Engineer: The target is acylphosphatase from Synergistota: MTLIRKRFLVMGTVQGVGFRHFAARMAMKFGVTGWVRNLPDGAVEVHAQGEREAMDKMEQWLRKGPSSATVTRLVVLETPLKDGESSFAIRHH

The starting nanobody, numbered sequentially along its chain: DVQLVESGGGLVQPGGSLRLSCAASESIRNIKVMAWYRQGPGEQRELVAVIFSDGFSYYADSVKGRFTISRDNAKNMVYLLMSNLRPEDTAVYYCNRNESGPWGQGTQVTVSS

The predicted pose of the binder on its target:
């Protein structure tokens, strides 16, 4: 019932390892909407919205990432809800 | 709730420096993440820098190498030292522990030749 939204900045060896593809698959599995993109500095940025339990699972997954990645730090910032968000997308910009 | 008050902005020439201050109404020792944001004219608010309670810091690409975030838990202060300022750094600067608000009044930084 209660939706929350967060912005994540994922740091480490996280680009070029399939991170965005796996993040989108896990978001769909957990019922989380939003989007993911690579940043120019090598980090991955994730915006995610969902129910608290689903968001906790998403955050827990982001701290580890896929086996090909090494996540060294995760920035977590609460953000305002976004109306009408129904999917999880990979963005390139 | 922790109240945050920004100060230290002003008018500065390109290449100049300013130090912004964020005064907290309560101890920030237990606040894991503090951040600076900015909002330029007609733009959305953007993340500038983040500091963790353990001293780890992160910077937006546009300010990396020019800005330094720091925190002084004893004084309940967070700082943003801005160097080599450019006209595109003109904005109202805000500190916060999240992005959902509430937001303070901010402090205006204007970089003008």
């Amino acid at each position: 019932m209660t939706l929350i939204r967060k912005r994540f900045l994922v740091m480490g060896t996280v680009q070029g390892v399939g991170f965005r593809h796996f993040a989108a698959r896990m978001a769909m599995k957990f019922g989380v909407t939003g989007w993911v993109r690579n940043l120019p500095d090598g980090a991955v940025e994730v915006h995610a919205q969902g129910e608290r339990e689903a968001m906790d699972k998403m955050e827990q997954w982001l701290r580890k990432g896929p086996s090909s990645a090494t996540v060294t730090r995760l920035v977590v910032l609460e953000t305002p809800l976004k109306d009408g968000e129904s999917s999880f997308a990979i963005r390139h910009h | 709730d922790v109240q945050l008050v920004e100060s230290g902005g002003g008018l500065v020439q390109p290449g100049g420096s300013l130090r912004l201050s964020c005064a907290a109404s309560e101890s920030i020792r237990n606040i894991k993440v503090m951040a600076w944001y900015r909002q330029g004219p007609g733009e959305q608010r953007e993340l500038v820098a983040v500091i963790f309670s353990d001293g780890f810091s992160y910077y937006a690409d546009s300010v990396k190498g020019r800005f330094t975030i720091s925190r002084d838990n004893a004084k309940n202060m967070v700082y943003l030292l801005m160097s080599n300022l450019r006209p595109e750094d003109t904005a109202v600067y805000y500190c916060n522990r999240n992005e959902s608000g509430p937001w303070g009044q901010g402090t205006q930084v204007t970089v003008s030749s």

Analyst: All structures and outcomes here are computed, not measured, with each change judged by how a structure prediction model rates the interface.

Engineer: Claim: E99→D, in the nanobody's CDR3, gives a better predicted binder than the starting baseline. Agree or disagree?

Analyst: Disagree; it is predicted to bind far worse. E99 forms a salt bridge with the target's R7, packs against its L77 and T79, and hydrogen-bonds backbone to backbone with its E78. The mutant has no reliable placement. Aspartate keeps the charge but is one carbon shorter, so reach may matter.

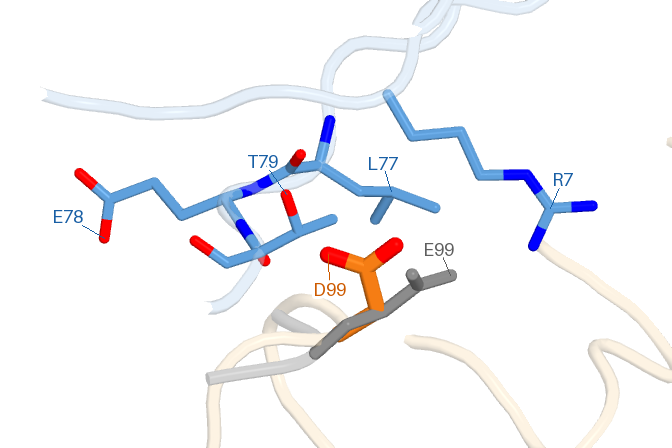
E99→D overlaid on the baseline pose near target R7, L77, E78 and T79, with the old side chain gray, the new one orange and target residues blue. The close-ups each come from a single predicted structure, whose polar contacts are dashed; the text goes by what most predictions agree on, which may be fewer bonds.

Engineer: In the model, does Y58→F in CDR2 tighten or loosen the complex?

Analyst: It loosens the modelled complex greatly. Y58 rests against the target's L9, M11 and D41 and hydrogen-bonds to D41. Phenylalanine keeps the ring but lacks the hydroxyl, and the model cannot settle on a pose. That suggests the hydrogen bond is important.

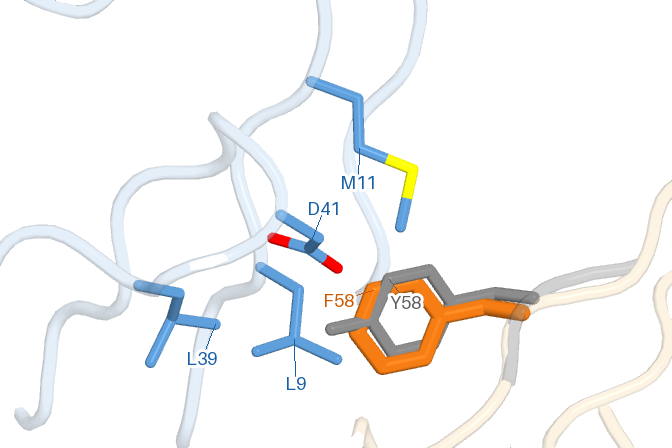
Y58→F beside target L9, M11, L39 and D41.

Engineer: True or false: the CDR1 mutant V33→Y is predicted to bind less tightly than the baseline.

Analyst: True, it is predicted to bind less tightly. V33 only grazes the target's L77, whereas tyrosine packs against target V75 and V76 and hydrogen-bonds to the V76 backbone. The nanobody's S100 also gains hydrogen bonds to the backbone of target E78 and T79, but its L47 leaves target R7. Perhaps the bulky ring shifts the fit, at a cost the added contacts cannot repay.

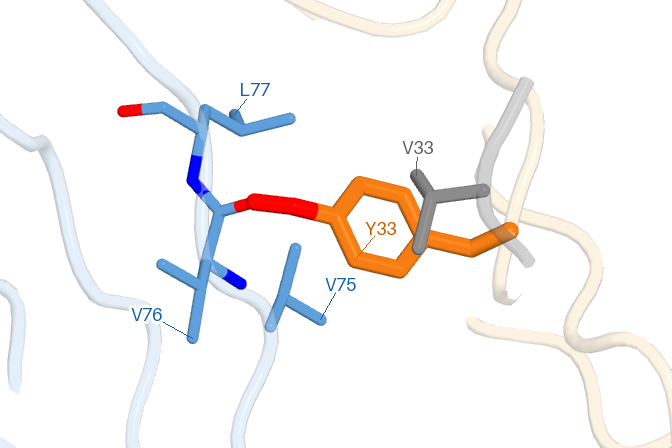
V33→Y beside target V75, V76 and L77.

Engineer: How does D54→E in CDR2 fare against the baseline?

Analyst: Far worse, by prediction. Both acids form a salt bridge with the target's R73, and the only contact lost is between the nanobody's S100 and target T79. The contacts don't explain so large a drop.

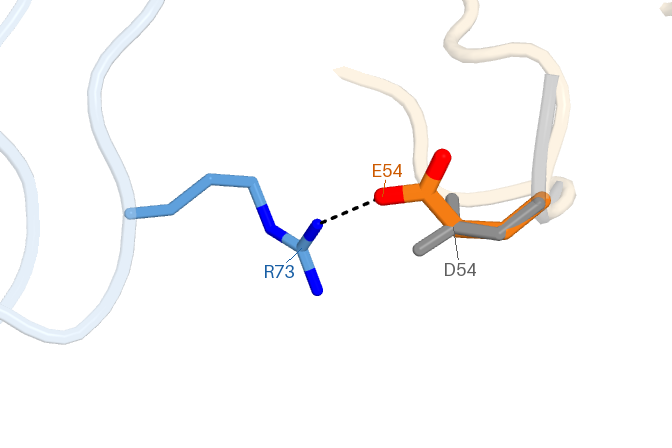
D54→E beside target R73.

Engineer: Rate F56→P, also in CDR2, as positive, negative or null for predicted affinity.

Analyst: Negative, most likely, and strongly so. F56 lies against the target's M11 and R73, a natural setting for an aromatic ring. The mutant takes a different pose, with proline merely brushing target R7 and L77. Proline removes the broad aromatic face and constrains the backbone, and either could be responsible.

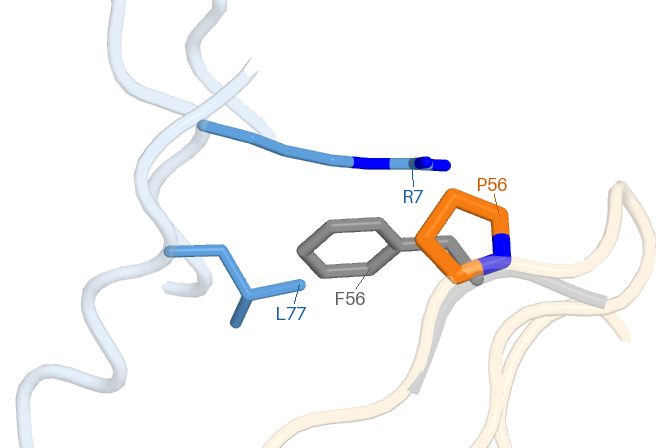
F56→P near target R7 and L77, with the baseline nanobody overlaid on the mutant's pose.

Engineer: Does E99→Y weaken or strengthen binding?

Analyst: It sharply weakens predicted binding. Glutamate pairs with the target's R7 while fitting against its L77 and T79. Tyrosine is uncharged and much bulkier, so it plausibly serves neither role, and no dependable pose emerges.

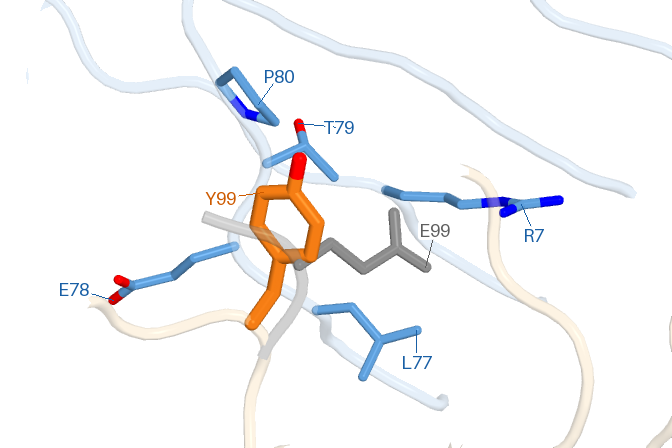
E99→Y beside target R7, L77, E78, T79 and P80.

Engineer: Claim: N98→K in CDR3 improves on the baseline. Agree or disagree?

Analyst: Disagree; predicted binding is worse. N98 packs against the target's E78, and lysine keeps that contact and adds a salt bridge. However, the nanobody's L47 loses touch with target R7, and its E99 with target L77. The new charge pair may come at the expense of neighbouring packing.

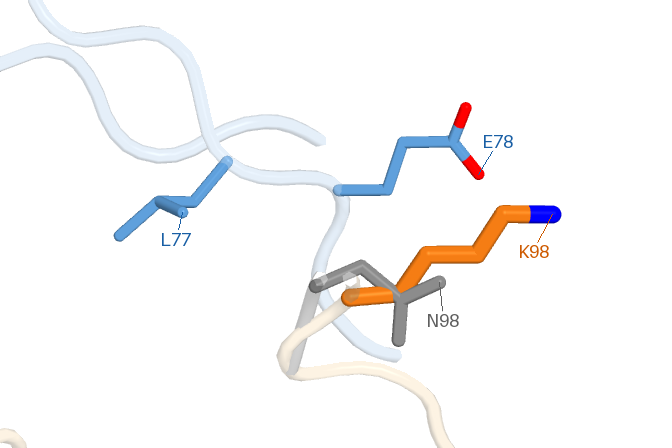
N98→K beside target L77 and E78.

Engineer: Does F56→N tighten or loosen the modelled complex?

Analyst: It loosens it considerably in the model, which finds no convincing pose. Small, polar asparagine probably cannot cover the target's M11 and R73 as the phenylalanine ring does. Since it lacks proline's backbone constraint, losing the ring looks costly in itself.

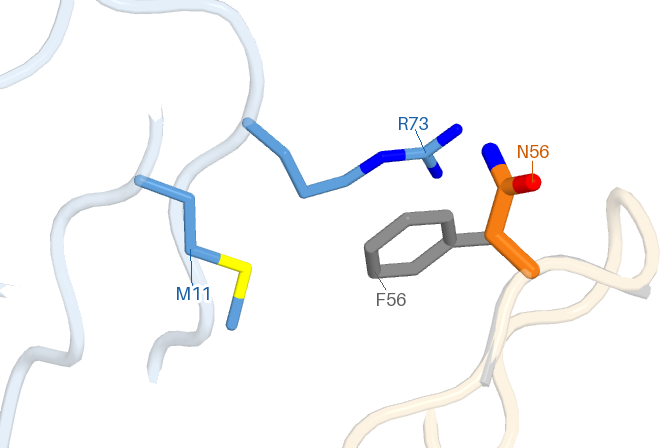
F56→N overlaid on the baseline pose near target M11 and R73.

Engineer: True or false: the Y58→M mutant is expected to bind less tightly than the baseline.

Analyst: True, much less tightly in the prediction, and its placement is uncertain. Methionine is hydrophobic enough for the target's L9 and M11, but it has neither tyrosine's rigid ring nor a hydrogen-bond donor for target D41. As with phenylalanine, hydrophobicity alone seems insufficient.

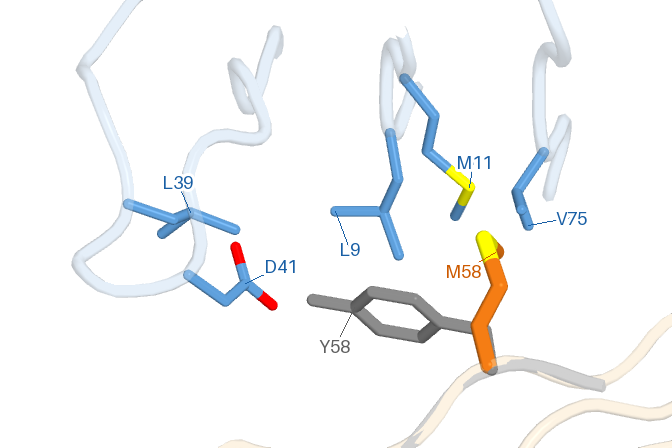
Y58→M overlaid on the baseline pose near target L9, M11, L39, D41 and V75.

Engineer: Briefly, how does E99→Q compare with the baseline?

Analyst: It fares far worse in the model, with no trustworthy pose. Glutamine nearly matches glutamate in length and shape, but it is neutral and cannot form the salt bridge with the target's R7. This close comparison points to the negative charge as a requirement.

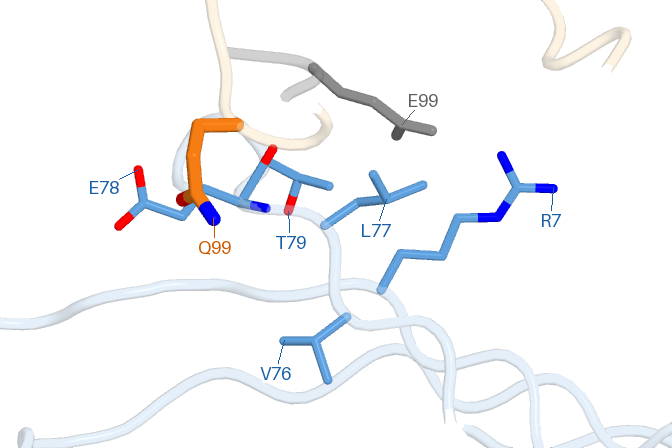
E99→Q overlaid on the baseline pose near target R7, V76, L77, E78 and T79.

Engineer: Is S100→L in CDR3 positive, negative or null for predicted affinity?

Analyst: Positive, most likely, so this mutant becomes the baseline. Serine makes a backbone-to-backbone hydrogen bond with the target's E78 and packs against its T79. Leucine preserves both and extends the packing to target E78 and P80. Its larger nonpolar side chain appears to cover surface that serine leaves exposed, where the target's strand runs into a loop.

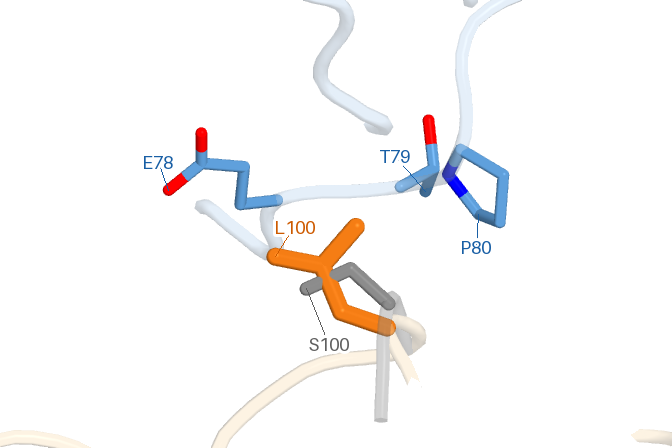
S100→L beside target E78, T79 and P80.

Engineer: With L100 in place, does E99→D weaken or strengthen binding?

Analyst: It weakens predicted binding by a wide margin. Here aspartate keeps the salt bridge with target R7, the backbone bond with E78 and the contact with T79, but loses L77. The nanobody's L47 also parts from target R7, and its N98 from target E78. The shorter acid may reach its partner only by sacrificing the surrounding fit.

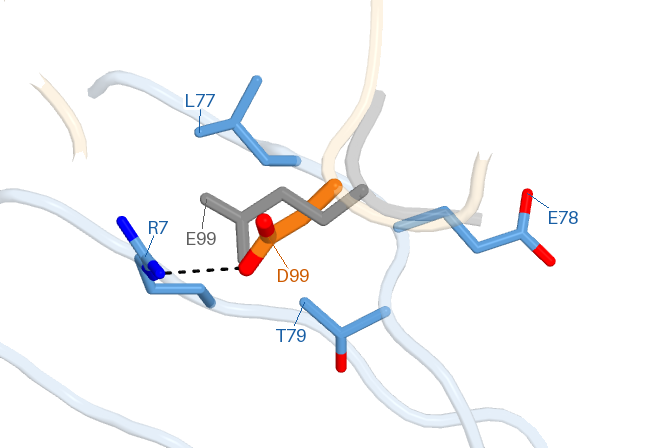
E99→D in the L100 background, beside target R7, L77, E78 and T79.

Engineer: Claim: the L100→Y mutant is a better binder than the baseline. Agree or disagree?

Analyst: Disagree; it is computed to bind much worse. Tyrosine still packs against the target's E78 and P80 and makes a hydrogen bond to E78. However, it gives up the T79 contact and the backbone-to-backbone bond that both serine and leucine maintain. The ring may be too large to let the two backbones pair.

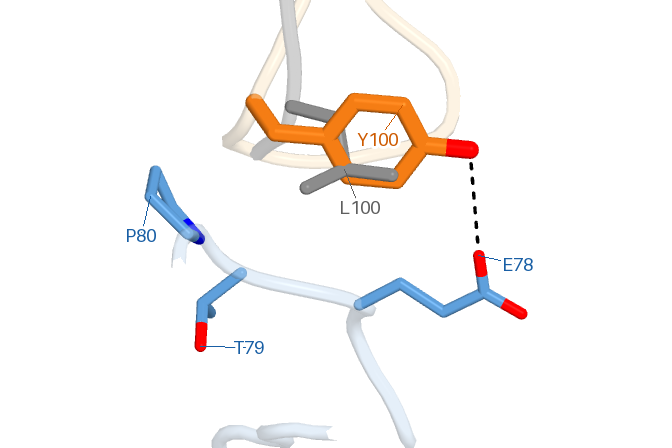
L100→Y beside target E78, T79 and P80.

Engineer: In the model, is the complex tighter or looser with E99→H?

Analyst: Far looser in the model, and without a well-defined pose. Histidine offers no negative charge to the target's R7, and its compact ring is an unlikely substitute for glutamate's flexible chain along target L77 and T79. This fits a need for both charge and length.

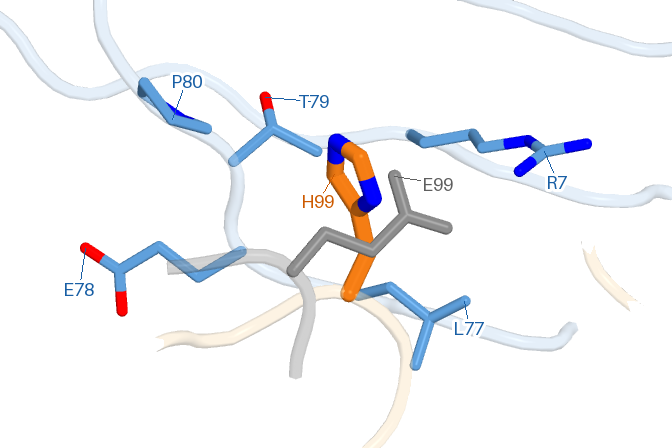
E99→H overlaid on the baseline pose near target R7, L77, E78, T79 and P80.

Engineer: True or false: F56→E gives looser predicted binding than the baseline.

Analyst: True, predicted binding is looser. Glutamate still packs against the target's R73 and adds a salt bridge to it, but loses phenylalanine's contact with target M11. The charge pair may explain why the drop is milder than with proline or asparagine, yet it apparently cannot replace a ring spanning both residues.

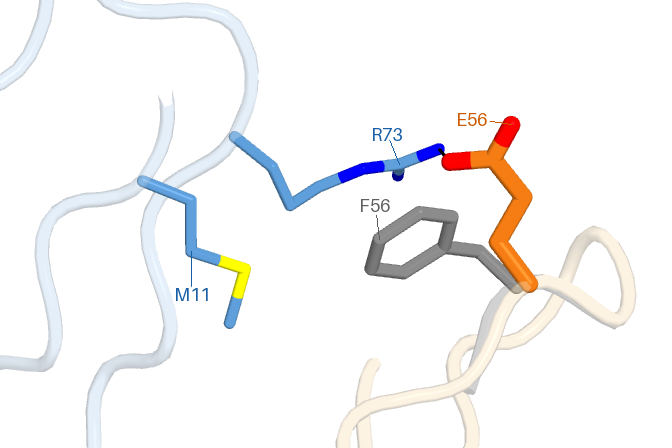
F56→E beside target M11 and R73.

Engineer: How does the Y58→W mutant fare against the baseline?

Analyst: It fares better in the prediction and becomes the baseline, carrying L100 with it. Tryptophan no longer packs against the target's D41 but still hydrogen-bonds to it, presumably through the indole NH, and keeps the packing on target L9 and M11. The nanobody's framework residue D61 also gains contact with target P40. Tyrosine and tryptophan both combine a ring with a donor, which likely separates them from phenylalanine and methionine.

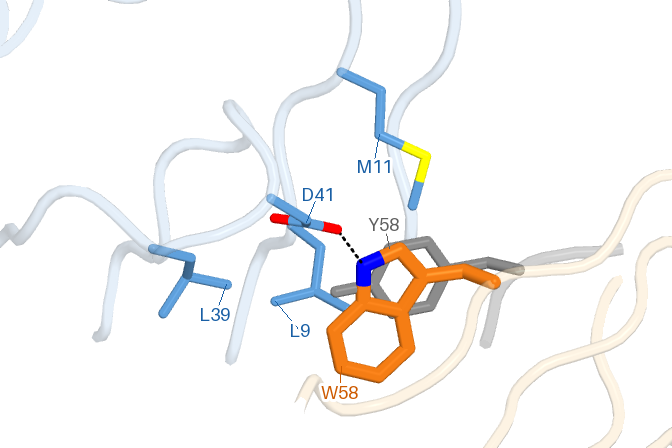
Y58→W beside target L9, M11, L39 and D41.

Engineer: Rate R29→A in CDR1 as positive, negative or null for predicted affinity.

Analyst: Null, most likely, and the baseline keeps arginine. Neither side chain makes lasting contact with the target, which is probably why removing a long, charged group matters so little.

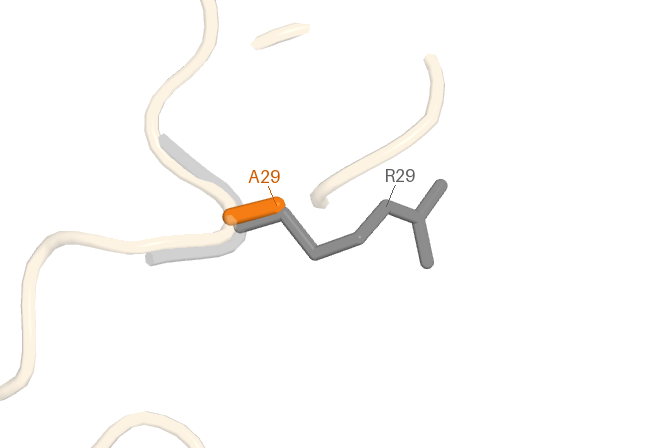
R29→A, with no target residue close enough to be drawn.

Engineer: Does V33→I weaken or strengthen binding?

Analyst: Neither; predicted binding is about steady, so valine stays. In this baseline it lightly touches the target's V75 and L77, while isoleucine packs against V75. One extra carbon seems to be tolerated where tyrosine's bulk is not, but it brings no clear gain.

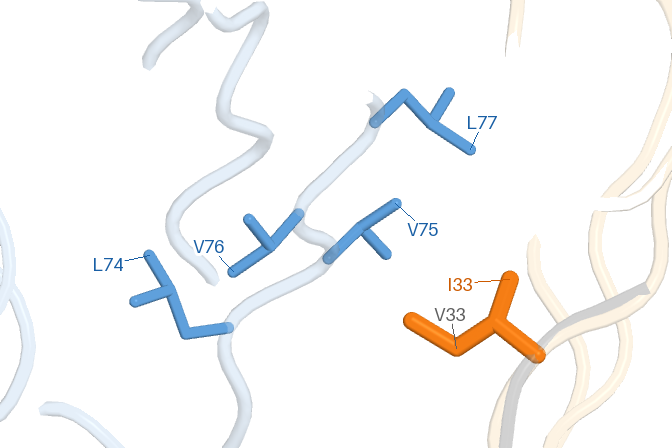
V33→I beside target L74, V75, V76 and L77.

Engineer: Which design comes out best overall?

Analyst: The one carrying S100→L and Y58→W. It is predicted to bind far better than the starting nanobody, and its interface is modelled with confidence.

Its sequence is: DVQLVESGGGLVQPGGSLRLSCAASESIRNIKVMAWYRQGPGEQRELVAVIFSDGFSWYADSVKGRFTISRDNAKNMVYLLMSNLRPEDTAVYYCNRNELGPWGQGTQVTVSS

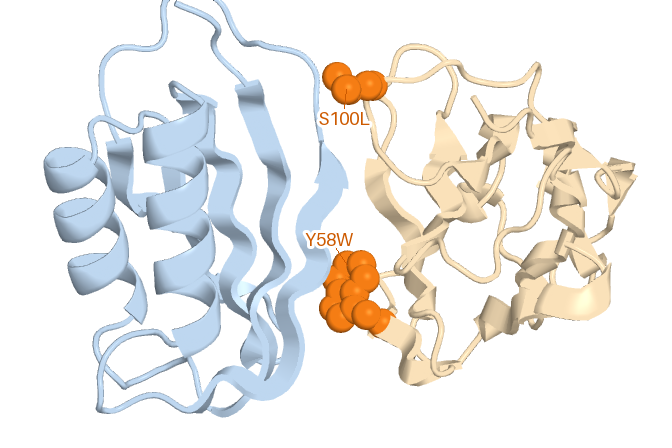
The whole final complex, with the target pale blue, the nanobody pale orange and the side chains that differ from the start as orange spheres.

Engineer: What does this target want from a binder?

Analyst: The predictions favor a binder that lies across the target's strands and grips them with CDR2 and CDR3. In CDR3, they favor glutamate at 99, with the charge to pair with target R7 and the length to pack against L77 and T79. At 100 they favor leucine, which covers target E78, T79 and P80 while preserving the backbone pairing with E78.

In CDR2, position 58 does best with an aromatic hydrogen-bond donor, tryptophan ahead of tyrosine, resting on target L9 and M11 and bonding to D41. The predictions also favor phenylalanine at 56, spanning target M11 and R73, and aspartate at 54, paired with R73. The nanobody's V50 and F52 pack against target V75, and its L47 against R7 and L77, though replacements there are untested.

The predictions argue against shortening or neutralising the nanobody's E99, lengthening its D54, removing the ring at 56 or the donor at 58, and placing tyrosine at 33 or 100. They also discourage trading packing for a new salt bridge, as happens with lysine at 98 and glutamate at 56.